Student: The target is a STAS/SEC14 domain-containing protein from Flavobacteriaceae: MVQKINTDFCELHLYTKYAILKVFENVFYDVEKATIVQRKFQDFFENKPFVLISDRNIKHEVDFKLYKSNTLQNIEGLAIVSANPEERERAVLEQPHFSKSFAFFEKLGDAQNWAEAFFR

The starting binder is a nanobody: QVQLQESGGGLVQAGGSLRLSCTTSGFTSGIDLVSWFRQAPGEEREFVGRIELSDGSTRYADSVKGRFTISRDNAKNTFYLQMNSLKTEDTAVYYCAAFDSRSGQAYWGQGTQVTVSS

Here is the predicted structure of the unmutated complex.
């Protein structure tokens, strides 16, 4: 891990070619919050491509309008992580709305392995 | 190559029944479930039900519970969605999808149209 950033609503773990987003319990992660996070990614990754891992093991809500927003720039792969089967069902429904590589994993370590291999 | 193809859609009167088929090929050992989804015109795609390949257990959306049943054939290459007591609000394109837990990938069929007339 190169850097860790905390906001009022999430924790970001930044690596050379990927990031982990950990939204806090009961937060509604909407387009406004995603815009704040995208600015943090722009400051760290600049215009370079990277992978985003959305760790959803802590319960929160995601506004799926963010897929229609300008908050996913330079994200070439998106992984969703949850041990909850309902989150798997939601992730399968989200896949068609993300135009680049998309994956779902139950374990964070598997998502990190996927992200580390992504640009090779 | 993982492939899914739906069939059996069509026009049916309210109160009637229809059985959809999802024929599959190229399943890896990582494929652990098959799900049915549907999409009505102008709406987002929604979950209908799933079957776990390991033990055959099923789960259904509240809107179809008690009316729809998912099963798998003995050759294990075809999944069925039995739809009973159909309502006009069941009109949609129905999709089957498979999930591979090892690769993290979901695979989709092309969909089959079901139209329920009153």
């Amino acid at each position: 891990m190169v850097q860790k950033i905390n906001t009022d609503f999430c924790e970001l773990h930044l690596y050379t070619k990927y990031a982990i987003l950990k939204v806090f319990e009961n937060v509604f992660y909407d387009v406004e919050k995603a815009t704040i996070v995208q600015r943090k990614f722009q400051d760290f990754f600049e215009n370079k491509p990277f992978v985003l891992i959305s760790d959803r093991n802590i319960k929160h809500e995601v506004d799926f309008k963010l897929y229609k927003s300008n908050t996913l720039q330079n994200i070439e792969g998106l992984a969703i992580v949850s041990a909850n089967p309902e989150e798997r069902e939601r992730a399968v429904l989200e896949q068609p709305h993300f135009s680049k590589s998309f994956a779902f994993f139950e374990k964070l370590g598997d998502a990190q392995n996927w992200a580390e291999a992504f640009f090779r | 190559q993982v492939q899914l193809q739906e069939s059996g859609g069509g026009l049916v009167q309210a109160g009637g029944s229809l059985r959809l088929s999802c024929t599959t090929s190229g399943f890896t050992s990582g494929i652990d479930l098959v799900s049915w989804f549907r999409q009505a015109p102008g709406e987002e795609r929604e979950f209908v039900g799933r079957i776990e390949l390991s033990d055959g257990s099923t789960r259904y959306a509240d809107s179809v519970k008690g009316r729809f049943t998912i099963s798998r054939d003995n050759a294990k290459n075809t999944f069925y969605l039995q739809m009973n007591s159909l309502k006009t609000e069941d009109t949609a394109v129905y999709y089957c999808a498979a999930f591979d837990s090892r690769s993290g990938q979901a695979y989709w069929g092309q969909g089959t149209q079901v139209t329920v007339s009153s």

Where do they meet?

Tutor: All structures and binding effects here are computed, not measured in a laboratory. Numbering runs sequentially along each chain, without an antibody scheme.

The target offers a helical stretch from Pro85 to Pro96 and a strand from Phe102 to Phe105. Its Arg88 forms salt bridges with binder Asp32 and Glu52, while its Glu86 and Glu89 pair with binder Arg59 and Arg50. Its Val92, Leu93 and Pro96 lie against the nanobody's framework, including Phe37 and Trp108, and the strand meets the CDR3 loop.

Student: What does Phe99Leu do in the binder's CDR3?

Tutor: Predicted affinity decreases, so the start remains the working design. Phe99 rests against target Arg88 and Phe104, whereas the leucine variant cannot be placed reliably. A flat ring probably suits those flat neighbors better.

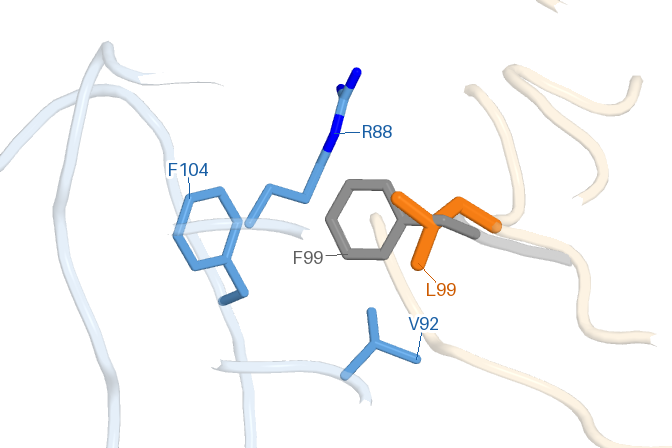
Phe99Leu overlaid on the earlier pose, with the old side chain gray, the new one orange, and target Arg88, Val92 and Phe104 blue. Throughout, dashed lines are the polar contacts of just the one model drawn; the text counts only contacts that most of the models share.

Student: And Ser103Trp with Gly104Phe, in the same loop?

Tutor: The pair scores far below the working design. Ser103 only grazes target Ala103 and Phe105, but binder Gly104 shares a backbone hydrogen bond with target Phe104. The variant's pose is uncertain; either large ring might obstruct that close approach.

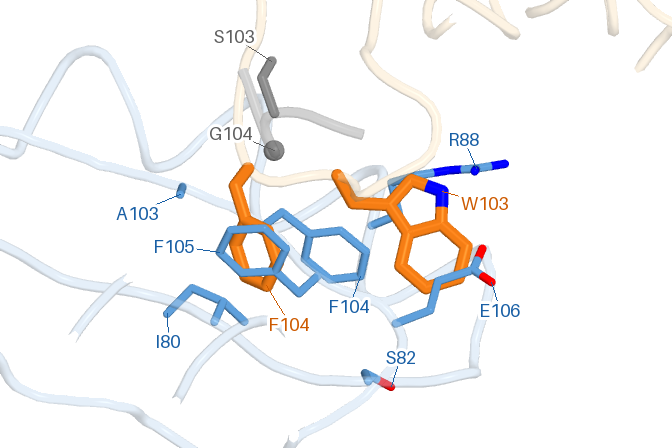
Ser103Trp and Gly104Phe overlaid on the earlier pose, near target Ala103, Phe104 and Phe105.

Student: What about Asp32Tyr in CDR1 with Phe99Lys?

Tutor: Computed binding goes down sharply. No dependable pose emerges, but target Arg88 would lose an acidic partner and an aromatic one while gaining a positive neighbor. Either replacement could be responsible.

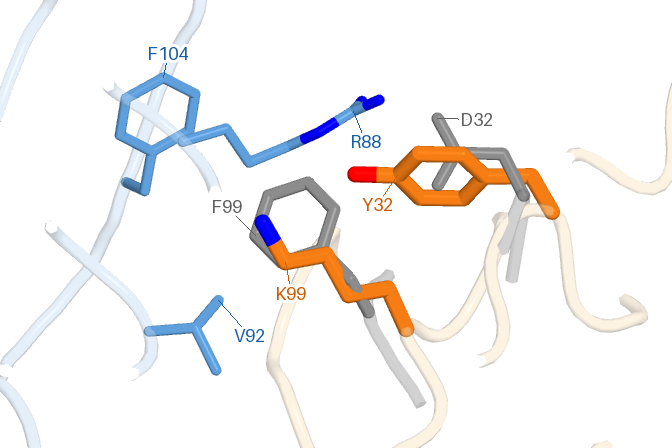
Asp32Tyr and Phe99Lys overlaid on the earlier pose, near target Arg88, Val92 and Phe104.

Student: How do Leu33Glu in CDR1 and Ala97Ile in CDR3 fare?

Tutor: Together they are predicted to bind more tightly, and both enter the working design. Leu33 simply leans on target Arg88, while Glu33 makes a salt bridge with it. Position 97 has no steady target contact before or after. Elsewhere, binder Trp108 gains a hydrogen bond to target Gln95, binder Ala106 lets go of Val92 and Gln95, and binder Arg45 leaves Leu93. The new charge pair is a plausible cause, though this step does not isolate it.

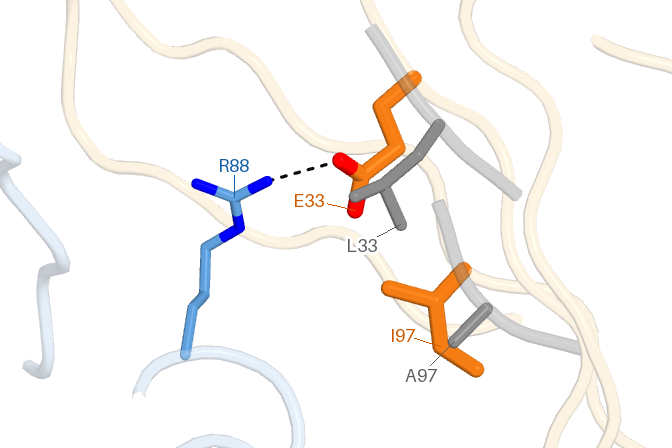
Leu33Glu and Ala97Ile, shown with target Arg88.

Student: What follows from Glu33Tyr?

Tutor: It is strongly disfavored by the calculation. The pose is unresolved, but neutral tyrosine cannot keep the salt bridge to target Arg88, and its bulk may fit poorly.

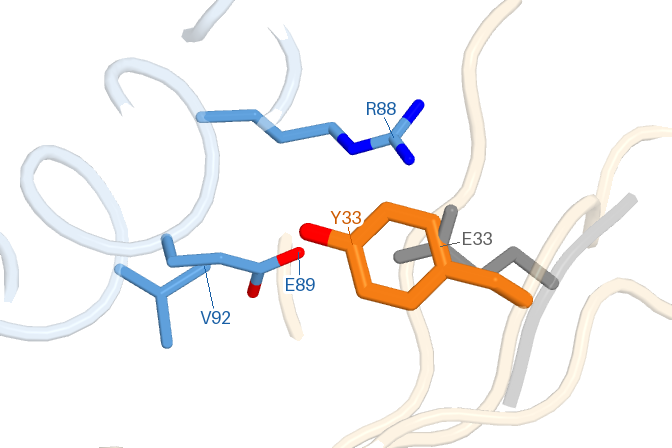
Glu33Tyr with target Arg88, Glu89 and Val92.

Student: And Glu33Arg?

Tutor: That scores below the working design. There is no trustworthy pose, though repulsion is likely when a positive charge replaces the acid facing target Arg88.

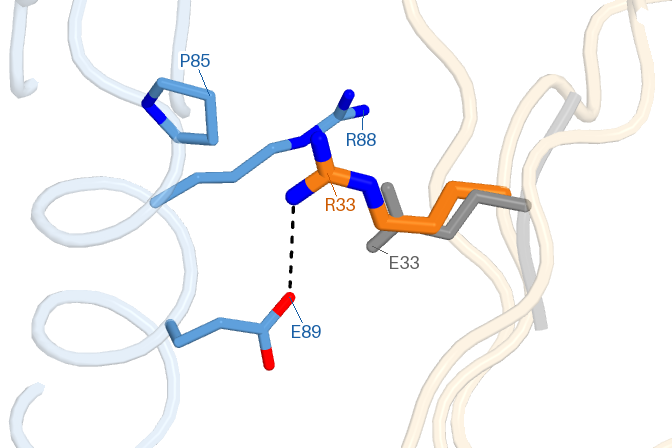
Glu33Arg with target Pro85, Arg88 and Glu89.

Student: Suppose Glu33Tyr comes with Gly104Tyr?

Tutor: Predicted affinity decreases greatly, and the binder's placement is unclear. The bridge to target Arg88 is removed, and the backbone bond to target Phe104 may suffer too. Glu33Tyr is already costly alone, so this says little about the glycine.

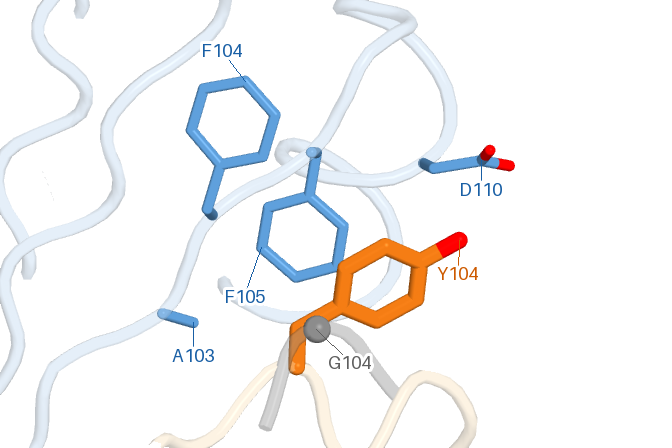
Gly104Tyr with target Ala103, Phe104 and Phe105.

Student: How does Phe99Met compare?

Tutor: It is predicted to bind more weakly, without a settled pose. Methionine is hydrophobic and flexible, but presumably cannot match the ring's broad face against target Arg88 and Phe104.

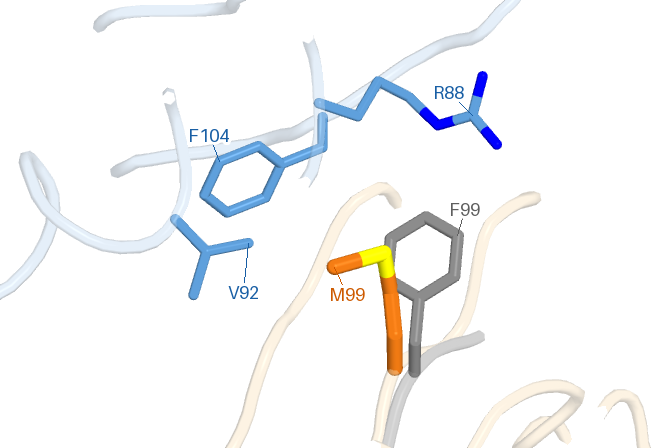
Phe99Met with target Arg88, Val92 and Phe104.

Student: What about Arg59His in CDR2 with Gly104Trp?

Tutor: Computed binding goes far down. In the working design, Arg59 touches target Glu86 and bridges to Glu89. Mostly neutral histidine would weaken that attraction, and tryptophan may crowd the backbone bond to target Phe104. The pose is unreliable, and the two effects cannot be separated.

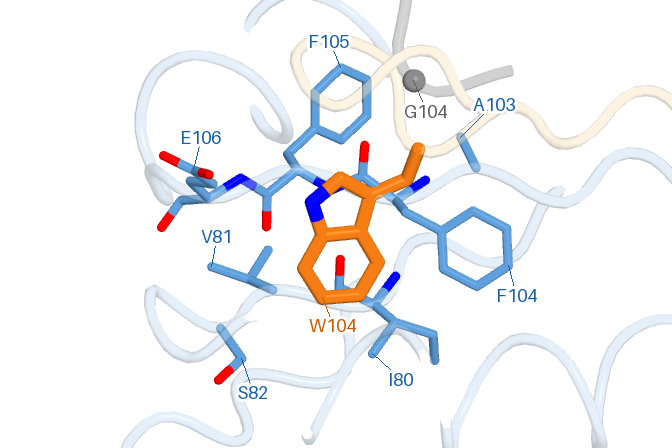
Gly104Trp overlaid on the earlier pose, near target Ala103, Phe104 and Phe105.

Student: What happens with Gln105Val in CDR3?

Tutor: It scores above the working design and is carried forward. Gln105 by now only brushes target Phe102 and Ala103, and valine has similarly faint contact with Gln95 and Phe102, which explains little. Nearby, however, binder Ile97 and Ala106 settle against target Val92, and Ala106 regains its backbone hydrogen bond to Gln95 as Trp108 loses its own bond there. Valine favors extended backbones and may help by positioning the loop.

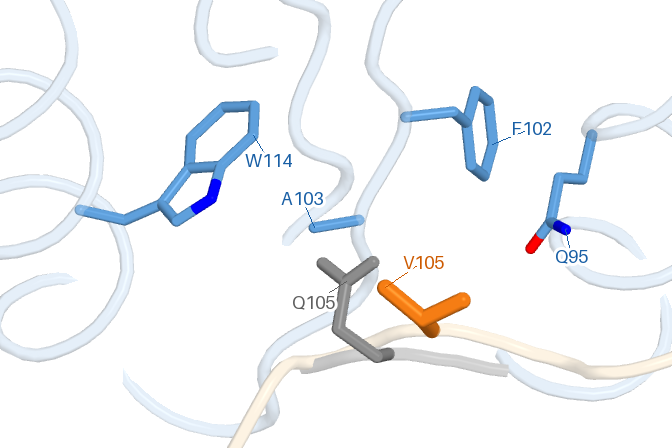
Gln105Val with target Gln95, Phe102 and Ala103.

Student: And Glu33Asn with Glu52Tyr in CDR2?

Tutor: The calculation heavily disfavors them and gives no firm pose. Both glutamates form salt bridges with target Arg88, so neutralizing them together probably leaves its charge poorly matched.

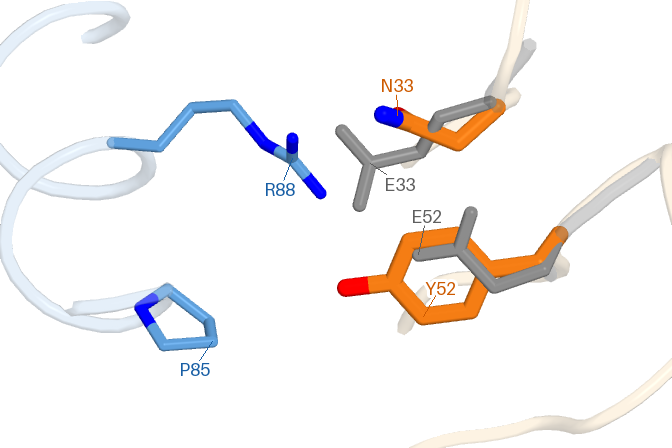
Glu33Asn and Glu52Tyr overlaid on the earlier pose, near target Pro85 and Arg88.

Student: What does Gly104Trp do alone?

Tutor: It is predicted to bind much more weakly, so this replacement is damaging by itself. Its pose is uncertain, but glycine's lack of a side chain may be what lets the backbone bond to target Phe104.

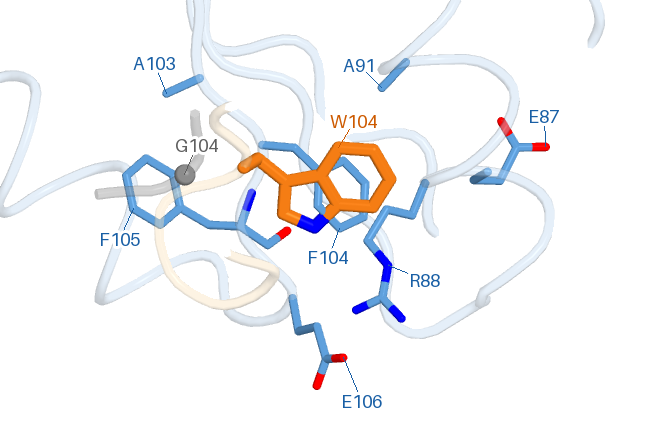
Gly104Trp overlaid on the earlier pose, near target Arg88, Ala103 and Phe104.

Student: How does Glu33Arg fare now that Val105 is present?

Tutor: It scores far below the working design. Again no pose is convincing, and again the likely cause is trading a salt bridge with target Arg88 for repulsion.

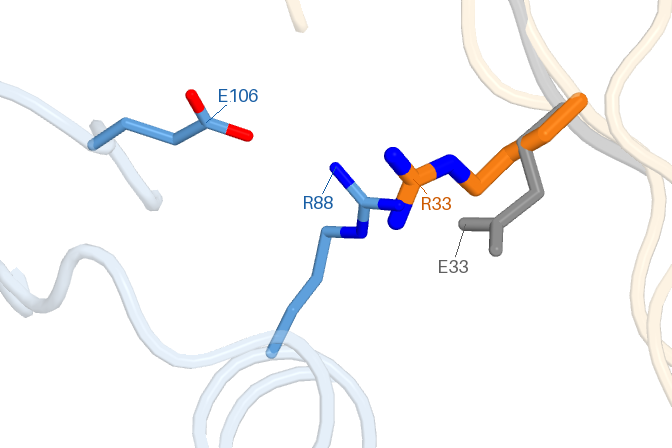
Glu33Arg overlaid on the earlier pose, with target Arg88 and Glu106.

Student: What about Arg50Thr and Arg59Tyr, both in CDR2?

Tutor: Predicted affinity decreases steeply. Arg50 pairs with target Glu89, and Arg59 now with both Glu86 and Glu89. The variant cannot be positioned with confidence, but losing those bridges seems to outweigh any relief from removing Arg50's charge beside target Arg88.

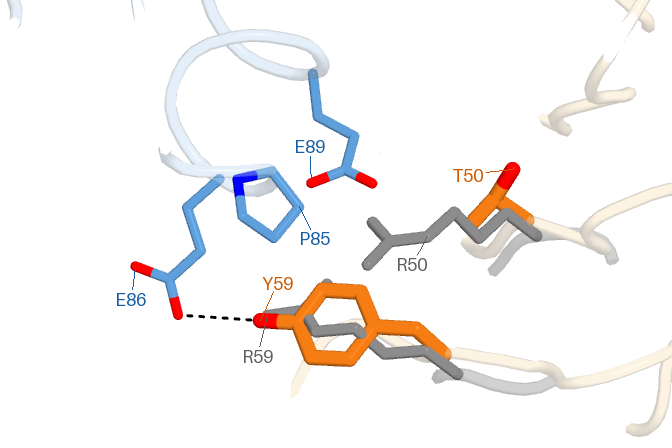
Arg50Thr and Arg59Tyr with target Pro85, Glu86 and Glu89.

Student: And Ile97Leu?

Tutor: Computed binding is about the same, and Ile97 stays. Either side chain lies against target Val92. Other contacts shift: binder Arg45 gains packing against target Leu93, for example, while binder Glu52 loses its bridge to Arg88. The gains and losses may cancel.

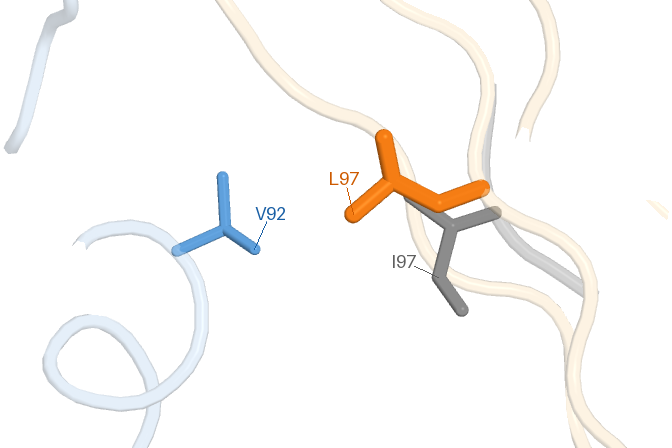
Ile97Leu with target Val92.

Student: What does Glu33Asp change?

Tutor: It scores roughly level, so Glu33 is retained. The shorter acid still bridges to target Arg88, suggesting that charge matters more here than exact reach.

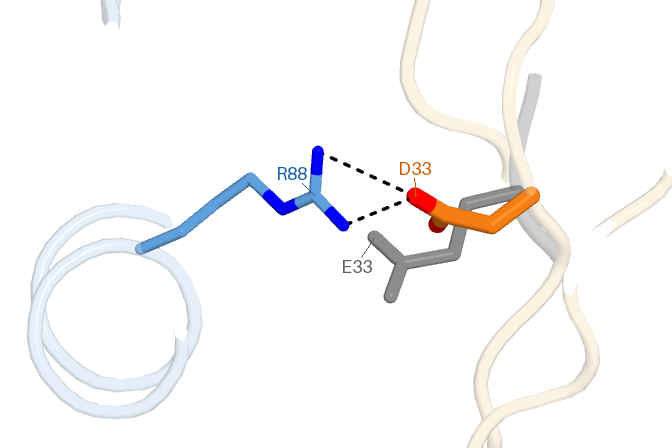
Glu33Asp with target Arg88.

Student: How about Ala106Phe in CDR3?

Tutor: Predicted affinity increases greatly, and Phe106 joins the working design. Alanine touches target Val92 and bonds through its backbone to Gln95. Phenylalanine no longer shows that bond, but nestles among target Arg88, Ala91, Val92, Gln95, Phe102 and Phe104. It appears to fill a largely hydrophobic hollow between helix and strand that a methyl group cannot. Binder Glu33 and Arg50 also gain packing against target Arg88 and Pro85, respectively, and binder Trp108 recovers its hydrogen bond to Gln95.

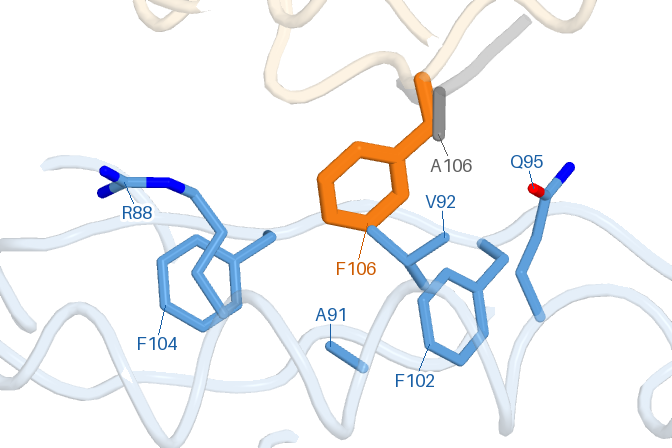
Ala106Phe with target Arg88, Ala91, Val92, Gln95, Phe102 and Phe104.

Student: And Phe99Ile?

Tutor: It is strongly disfavored by the calculation, so Phe99 remains. Isoleucine still meets target Arg88 but touches Val92 in place of target Phe104, and binder Phe106 loses contact with Arg88. As with leucine and methionine, hydrophobicity without a ring seems insufficient.

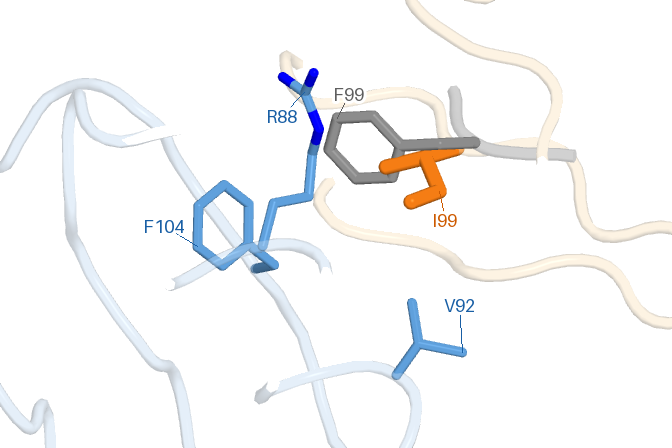
Phe99Ile with target Arg88, Val92 and Phe104.

Student: Which design comes out best overall?

Tutor: The one carrying Leu33Glu, Ala97Ile, Gln105Val and Ala106Phe, predicted to bind far more tightly than the start, with a confidently modelled interface: QVQLQESGGGLVQAGGSLRLSCTTSGFTSGIDEVSWFRQAPGEEREFVGRIELSDGSTRYADSVKGRFTISRDNAKNTFYLQMNSLKTEDTAVYYCIAFDSRSGVFYWGQGTQVTVSS

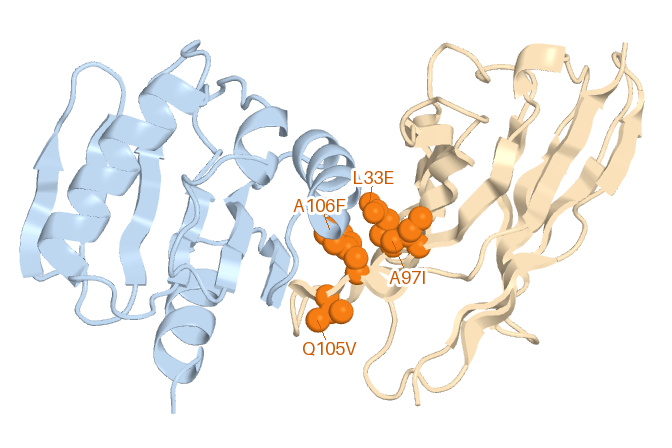
The final complex, with the target pale blue, the binder pale orange and side chains that differ from the start as orange spheres.

Student: What does this target want from a binder?

Tutor: The predictions favor matched charges along the helix: glutamate or aspartate at binder position 33, along with Glu52, facing target Arg88, and binder Arg50 and Arg59 facing the target's Glu86 and Glu89. Support for positions 50, 52 and 59 comes only from contacts and paired replacements.

In CDR3, they favor phenylalanines at 99 and 106 spanning helix and strand, glycine at 104 for backbone pairing, and valine at 105. Isoleucine or leucine at 97 joins framework Phe37 and Trp108 in covering target Val92. They argue against arginine or tyrosine at 33, stripping away the charged partners, nonaromatic side chains at 99, and bulky rings at 104.